Student: The target is the phosphopantetheine-binding protein from a Caulobacter species.

Target sequence: MSAQAMVKQDGGQDSVRRVLALVDAMLARKQRPAAAPDGDLREAGLSSLDTVNLMLAVEGEFDLFLPQDEMTPENFRSAEAIARLVERVA

Starting nanobody sequence: QVQLQESGGGLVQPGGSLRLSCAASGFTSDRLTMRWYRQAPGEEREFVAFISNWIDYTNYADSVKGRFTISRDNGKNTLYLQMNSLKPEDTAVYFCVAKTSLRTESWGQGTQVTVSS

Tutor: All structures and binding effects here are computed, and only experiments could confirm them.

Student: Numbering each chain sequentially, what does the binder substitution Lys99→Arg do?

Tutor: It gives a predicted gain and becomes the running best. In CDR3, Lys99 already rests against target Asp63 and forms a salt bridge with it. Arginine keeps both contacts, hydrogen-bonds to the target backbone at Glu59 and Leu64, and meets Phe65. Its broad guanidinium group probably helps by reaching several acceptors at once.

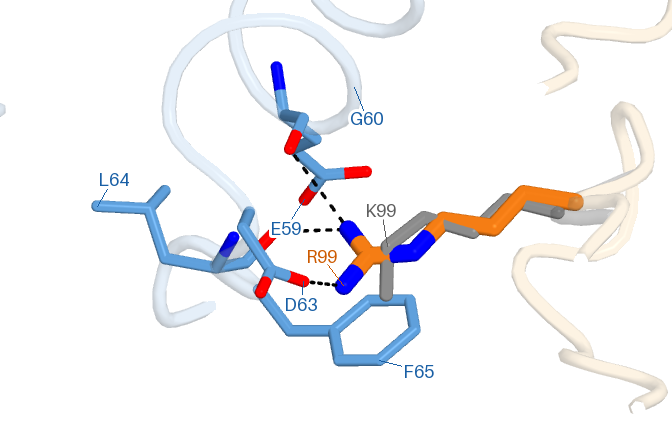
Lys99→Arg, with the old side chain gray, the new one orange, and target residues including Glu59, Asp63 and Phe65 blue. Dashes in these pictures mark polar contacts in a single prediction; the text counts only contacts that most of the models share.

Student: What about Ile55→Tyr/Asn59→Gly in CDR2?

Tutor: This candidate is strongly disfavored by the calculation. In the running best, Ile55 lies against target Met26 and Arg29, while Asn59 hydrogen-bonds to target Glu61. The variant cannot be placed reliably. Tyrosine may be too bulky, and glycine has no side chain for that bond, but their effects cannot be separated.

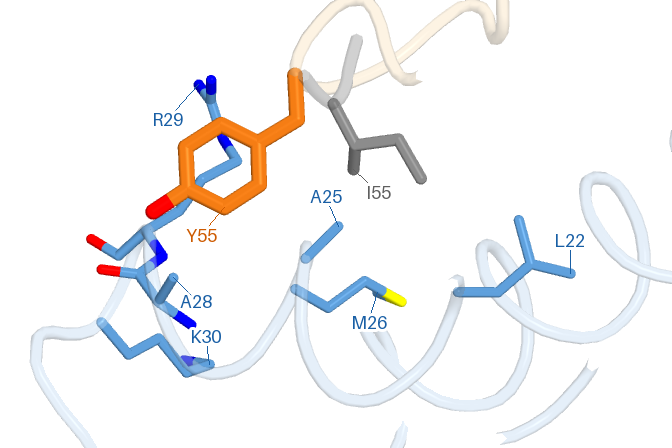
Ile55→Tyr overlaid on the earlier pose, near target Leu22, Met26 and Arg29.

Student: How does Arg35→His/Glu105→Tyr fare?

Tutor: It is a much poorer predicted binder, with no dependable binding geometry. Arg35 in CDR1 pairs with target Asp63 and bonds to the Gly60 backbone, which a shorter, mostly neutral histidine would struggle to match. Replacing Glu105 in CDR3 removes a negative charge near Asp63, but any benefit is hidden in the combined result.

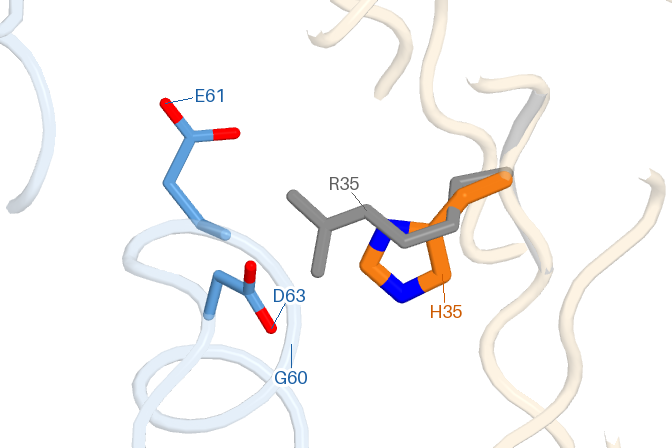
Arg35→His superimposed on the earlier pose, beside target Gly60, Glu61 and Asp63.

Student: And Ser52→Ala/Asn53→Ser in CDR2?

Tutor: The pair brings a large predicted gain, and both substitutions are carried forward. Neither position holds a steady target contact before or after. Nearby, binder Ile55 gains contact with target Ala25, so the loop may settle differently. The contacts alone explain neither the size of the gain nor which substitution supplies it.

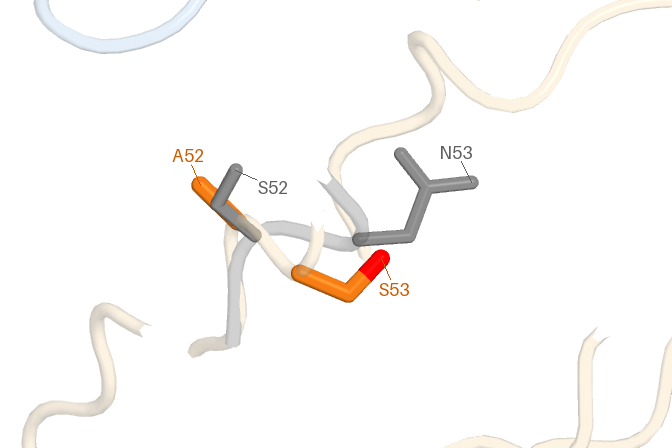
Ser52→Ala/Asn53→Ser, with no target residue close enough to draw.

Student: What happens with Arg99→Phe?

Tutor: It is predicted to bind far more weakly. The ring fits against target Glu59, Gly60, Asp63 and Phe65, but cannot make arginine's salt bridge or its hydrogen bonds to the target backbone. Filling this space is apparently no substitute for those polar interactions.

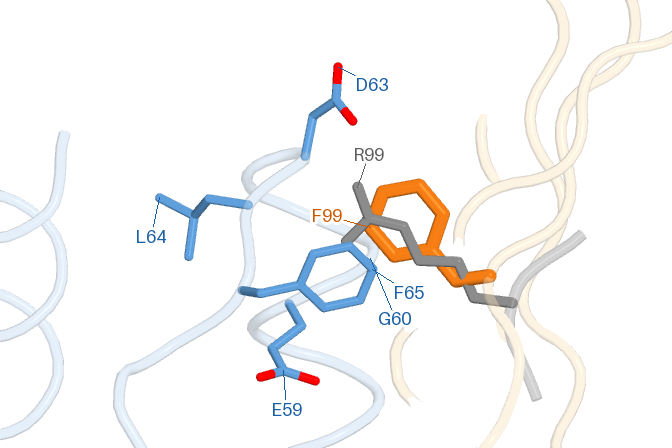
Arg99→Phe among target Glu59, Gly60, Asp63, Leu64 and Phe65.

Student: What does Arg103→Val do in CDR3?

Tutor: It causes a large predicted loss. Arg103 forms a salt bridge with target Glu59, lies against Phe65 and bonds to the Leu66 backbone. Valine only grazes Phe65. Binder Leu102 picks up contacts with target Leu56 and Met71, but these seem unable to replace a long, charged side chain.

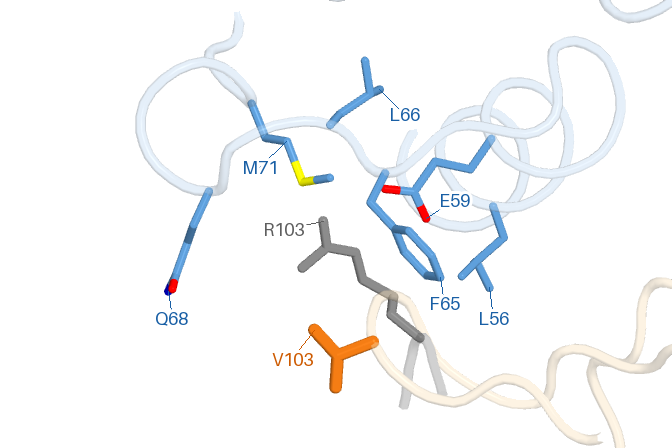
Arg103→Val with target residues including Glu59, Phe65 and Leu66.

Student: How about Arg31→Lys in CDR1?

Tutor: Predicted binding is about the same, so Arg31 stays. Arginine hydrogen-bonds to target Asn53 and touches both Asn53 and Leu56. Lysine keeps just the touch on Asn53, which suggests that the hydrogen bond is dispensable, at least when a long, positive side chain remains.

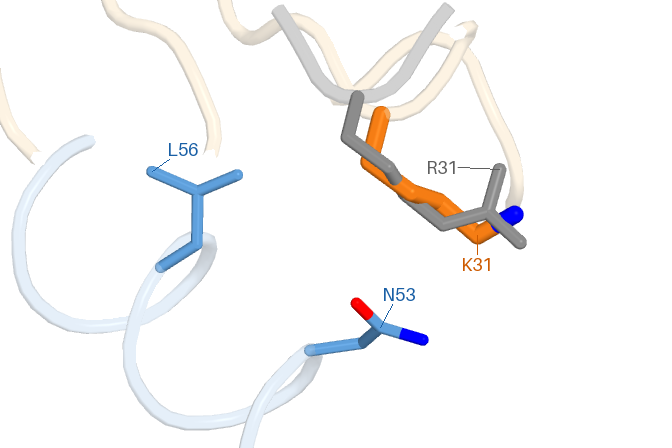
Arg31→Lys beside target Asn53 and Leu56.

Student: And Asp56→Asn in CDR2?

Tutor: The calculation shows no real preference, and Asp56 is retained. Its salt bridge to target Arg29 disappears in the variant, and the neutral amide finds no lasting partner. That bridge may add little overall, as is common when water competes for both charges.

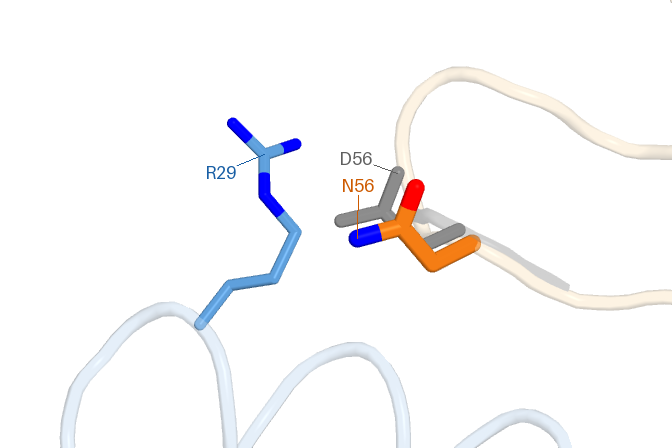
Asp56→Asn near target Arg29.

Student: What comes of Tyr57→Lys/Ser101→Asp?

Tutor: A large predicted loss. Tyr57 in CDR2 covers target Ala21 and Leu22 and hydrogen-bonds to Glu61. Lysine still touches Leu22 and forms a salt bridge with Glu61, but loses Ala21. In CDR3, Asp101 gives up serine's faint contact with target Leu56, and the whole binder shifts. Either the missing ring or the added negative charge could be responsible.

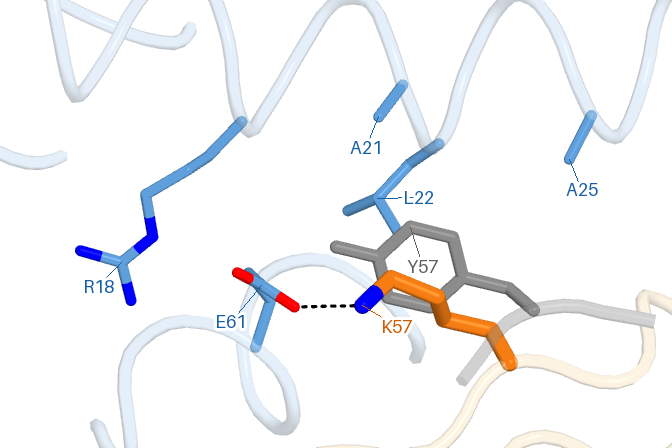
Tyr57→Lys with target residues including Ala21, Leu22 and Glu61.

Student: How does Arg31→Glu/Arg35→Leu compare?

Tutor: The calculation heavily disfavors it. Glu31 loses the hydrogen bond to target Asn53 and merely brushes Leu56. Leu35 loses the salt bridge to target Asp63 and scarcely reaches Gly60. Removing two positive charges and adding a negative one plausibly suits this acidic site poorly, though neither substitution is isolated.

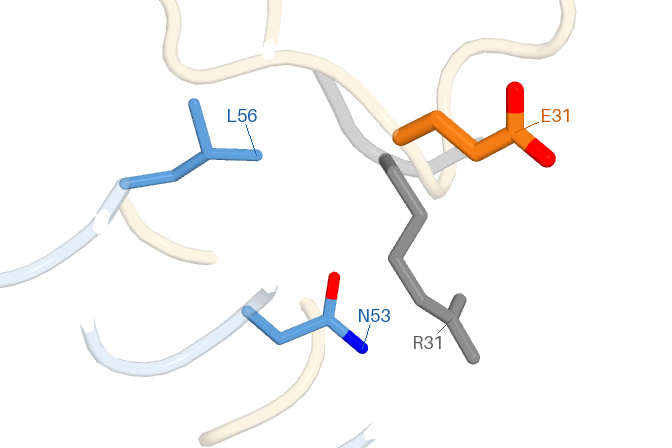
Arg31→Glu next to target Asn53 and Leu56.

Student: What about Thr104→Gly in CDR3?

Tutor: This candidate is a poorer predicted binder. Neither residue contacts the target consistently, but neighboring Arg103 loses its contact with target Phe65. Glycine may loosen the loop that positions that arginine, so a residue could matter without touching the target.

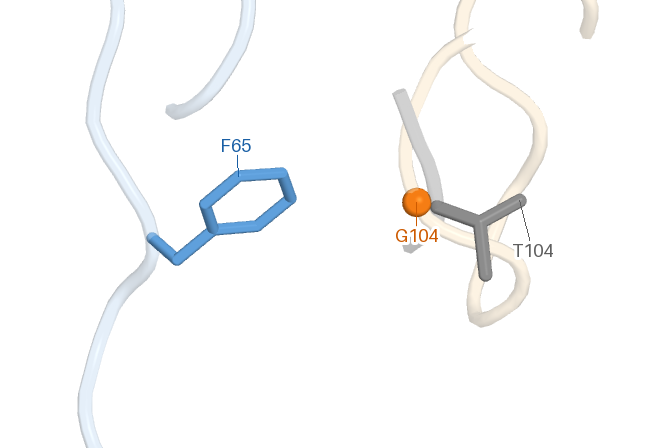
Thr104→Gly with target Phe65.

Student: And Arg99→Ile/Ser101→Val?

Tutor: Binding is predicted to be much weaker. Ile99 retains only the contact with target Phe65, losing the Asp63 salt bridge and the backbone hydrogen bonds. Val101 loses serine's light touch on target Leu56. The polar losses at binder position 99 are a likely cause, though valine may contribute.

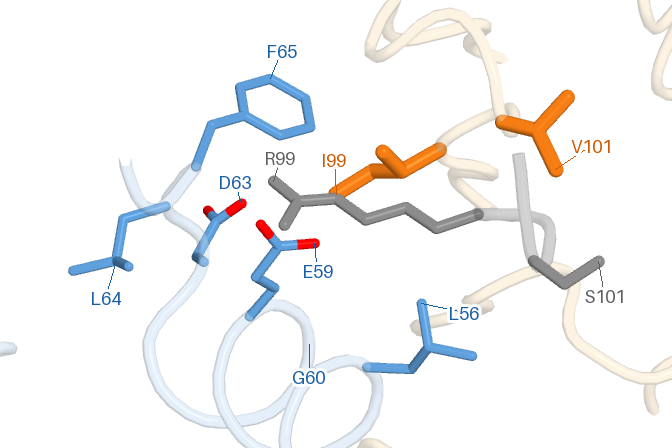
Arg99→Ile/Ser101→Val near target Leu56, Glu59, Asp63 and Phe65.

Student: What does Phe50→Asp do in CDR2?

Tutor: It produces a large predicted loss, and no trustworthy pose emerges. Phe50 lies over target Gly60 and Glu61, where glycine's lack of a side chain lets a ring approach the helix closely. Aspartate would remove that cover and put a negative charge near Glu61, both probably costly.

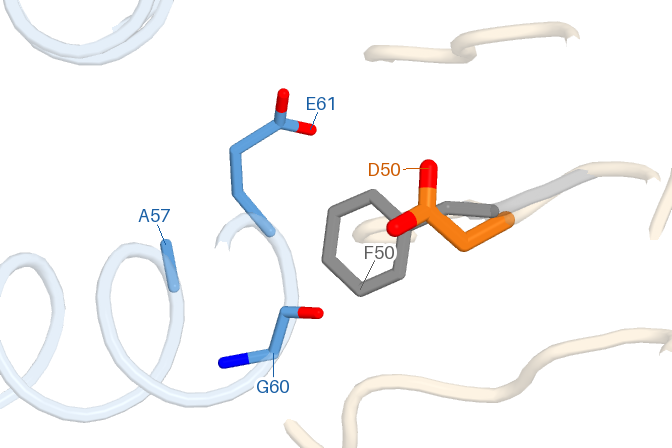
Phe50→Asp overlaid on the earlier pose, by target Ala57, Gly60 and Glu61.

Student: How does Arg31→Trp/Ile55→Phe turn out?

Tutor: It is a far poorer predicted binder. Trp31 loses arginine's contacts with target Asn53 and Leu56, while Phe55 meets target Ala25, Met26 and Arg29 just as isoleucine does. The binder shifts, however, parting its Phe50 from target Glu61 and its Tyr57 from target Ala21. Extra bulk at either position may disturb the wider fit.

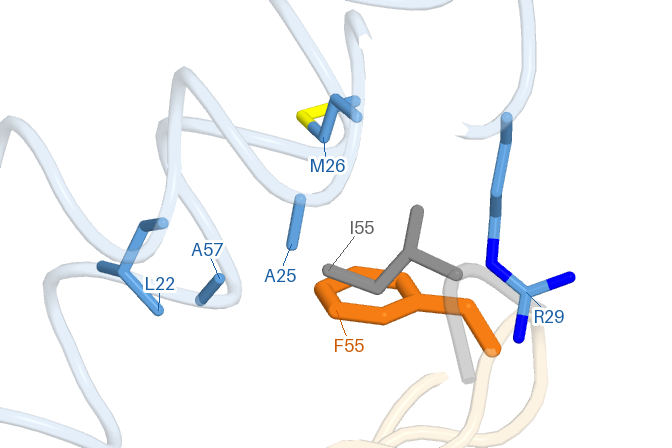
Ile55→Phe among target residues including Ala25, Met26 and Arg29.

Student: What about Trp54→Phe in CDR2?

Tutor: It is favored by the calculation and joins the running best. Tryptophan touches target Asn53, Leu56 and Ala57, and its backbone bonds to Arg29. Phenylalanine keeps only the Asn53 contact. Meanwhile, binder Ile55 trades target Ala25 and Arg29 for Leu22, and binder Asp56 settles against Arg29. A smaller ring may let the loop seat better, but the contacts do not clearly explain the gain.

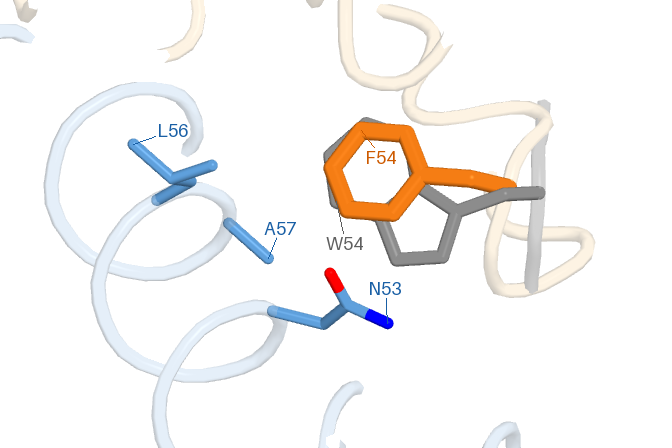
Trp54→Phe beside target Asn53, Leu56 and Ala57.

Student: And Ala52→Pro?

Tutor: Predicted binding is essentially unchanged, so Ala52 remains. Proline loses alanine's marginal contact with target Ala57. Binder Phe54 gains target Leu56 and Ala57, while binder Asp56 loses its bridge to target Arg29. These and other rearrangements may roughly cancel.

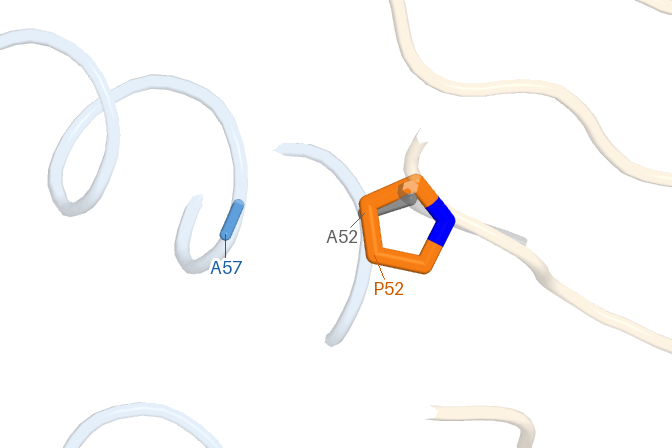
Ala52→Pro near target Ala57.

Student: What does Arg99→Ile do alone?

Tutor: It is predicted to bind more weakly. Isoleucine again keeps target Phe65 but forfeits the Asp63 salt bridge and the bonds to the Glu59 and Leu64 backbone, supporting a need for polar interactions here. The loss is milder than with Ser101→Val included, but the running best has also changed, so the difference cannot be assigned to valine.

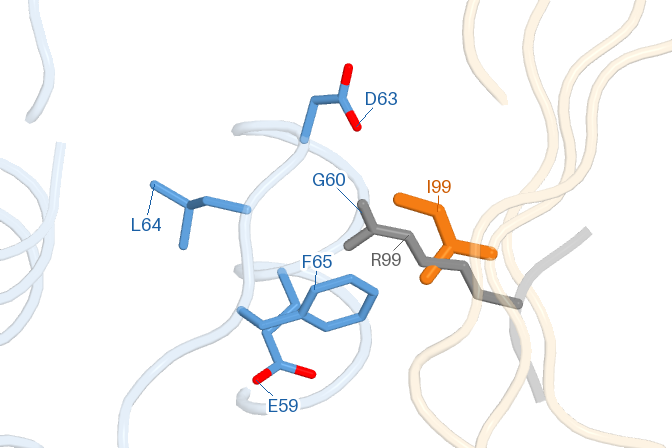
Arg99→Ile among target Glu59, Gly60, Asp63, Leu64 and Phe65.

Student: How about Asp56→Glu?

Tutor: The calculation rates it about level, and Asp56 stays. Glutamate preserves both the packing and the salt bridge with target Arg29 despite its extra length. Together with the asparagine result, this suggests a tolerant position.

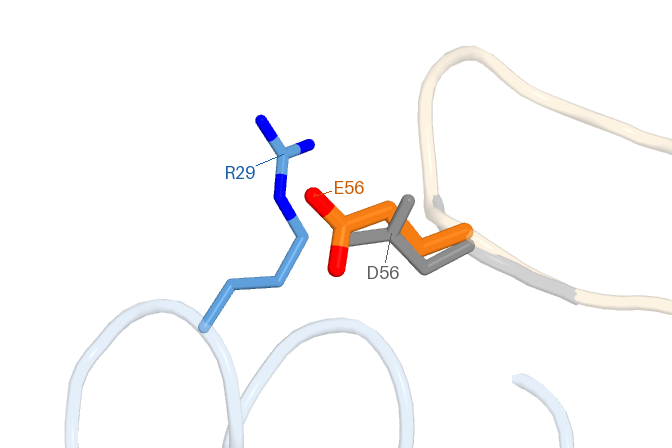
Asp56→Glu beside target Arg29.

Student: What happens with Arg35→Ile/Phe54→Lys?

Tutor: The predicted loss is large, and the complex has no reliable arrangement. Isoleucine cannot reproduce Arg35's bonds to target Asp63 and the Gly60 backbone, while lysine puts a charge where Phe54 meets target Asn53. Every candidate replacing Arg35 fares badly, but each carries another substitution, so its individual importance remains an inference.

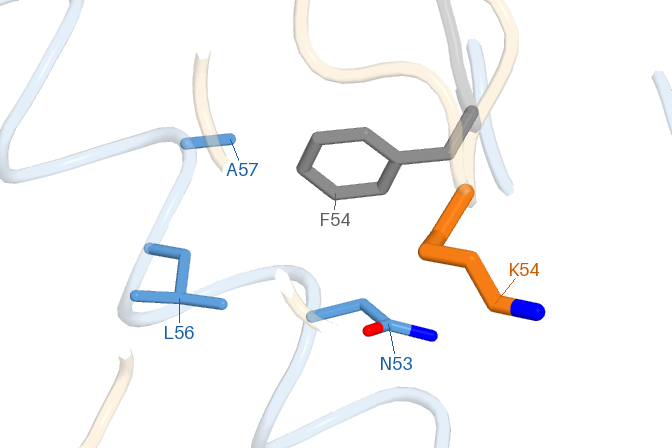
Phe54→Lys superimposed on the earlier pose, near target Asn53, Leu56 and Ala57.

Student: Which design is best overall?

Tutor: The one carrying Ser52→Ala/Asn53→Ser/Trp54→Phe/Lys99→Arg. It is predicted to bind far more tightly than the starting nanobody, and its interface is modelled with confidence.

Final sequence: QVQLQESGGGLVQPGGSLRLSCAASGFTSDRLTMRWYRQAPGEEREFVAFIASFIDYTNYADSVKGRFTISRDNGKNTLYLQMNSLKPEDTAVYFCVARTSLRTESWGQGTQVTVSS

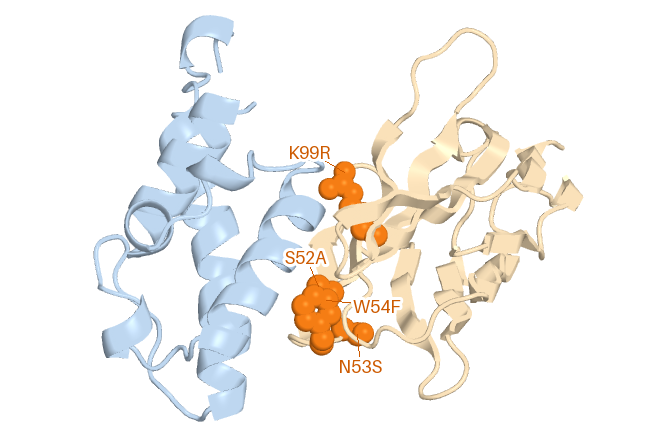
The final complex, with the target pale blue, the binder pale orange and the side chains that differ from the start as orange spheres.

Student: So what does this target want from a binder?

Tutor: The predictions favor long, positive hydrogen-bond donors facing target Glu59, Asp63 and the nearby backbone. Binder Arg99 and Arg103 have the clearest support, with Arg35 probably contributing and framework Tyr37 also bonding to target Asp63.

They also favor close packing along the target's helices: binder Phe50 over target Gly60 and Glu61, binder Ile55 against target Leu22 and Met26, and binder Tyr57 across target Ala21, Leu22 and Ala25. Binder Tyr57 and Asn59 add hydrogen bonds to target Glu61. Of these CDR2 residues, only Phe50 is tested alone. The same loop does better with Ala52 and Ser53 together and with phenylalanine at 54, while binder positions 31 and 56 tolerate conservative substitutions.

The predictions argue against hydrophobic replacements for the CDR3 arginines, aspartate at binder position 50 and glycine at 104. Less certainly, since the evidence comes from paired substitutions, they also argue against large aromatic rings at 55.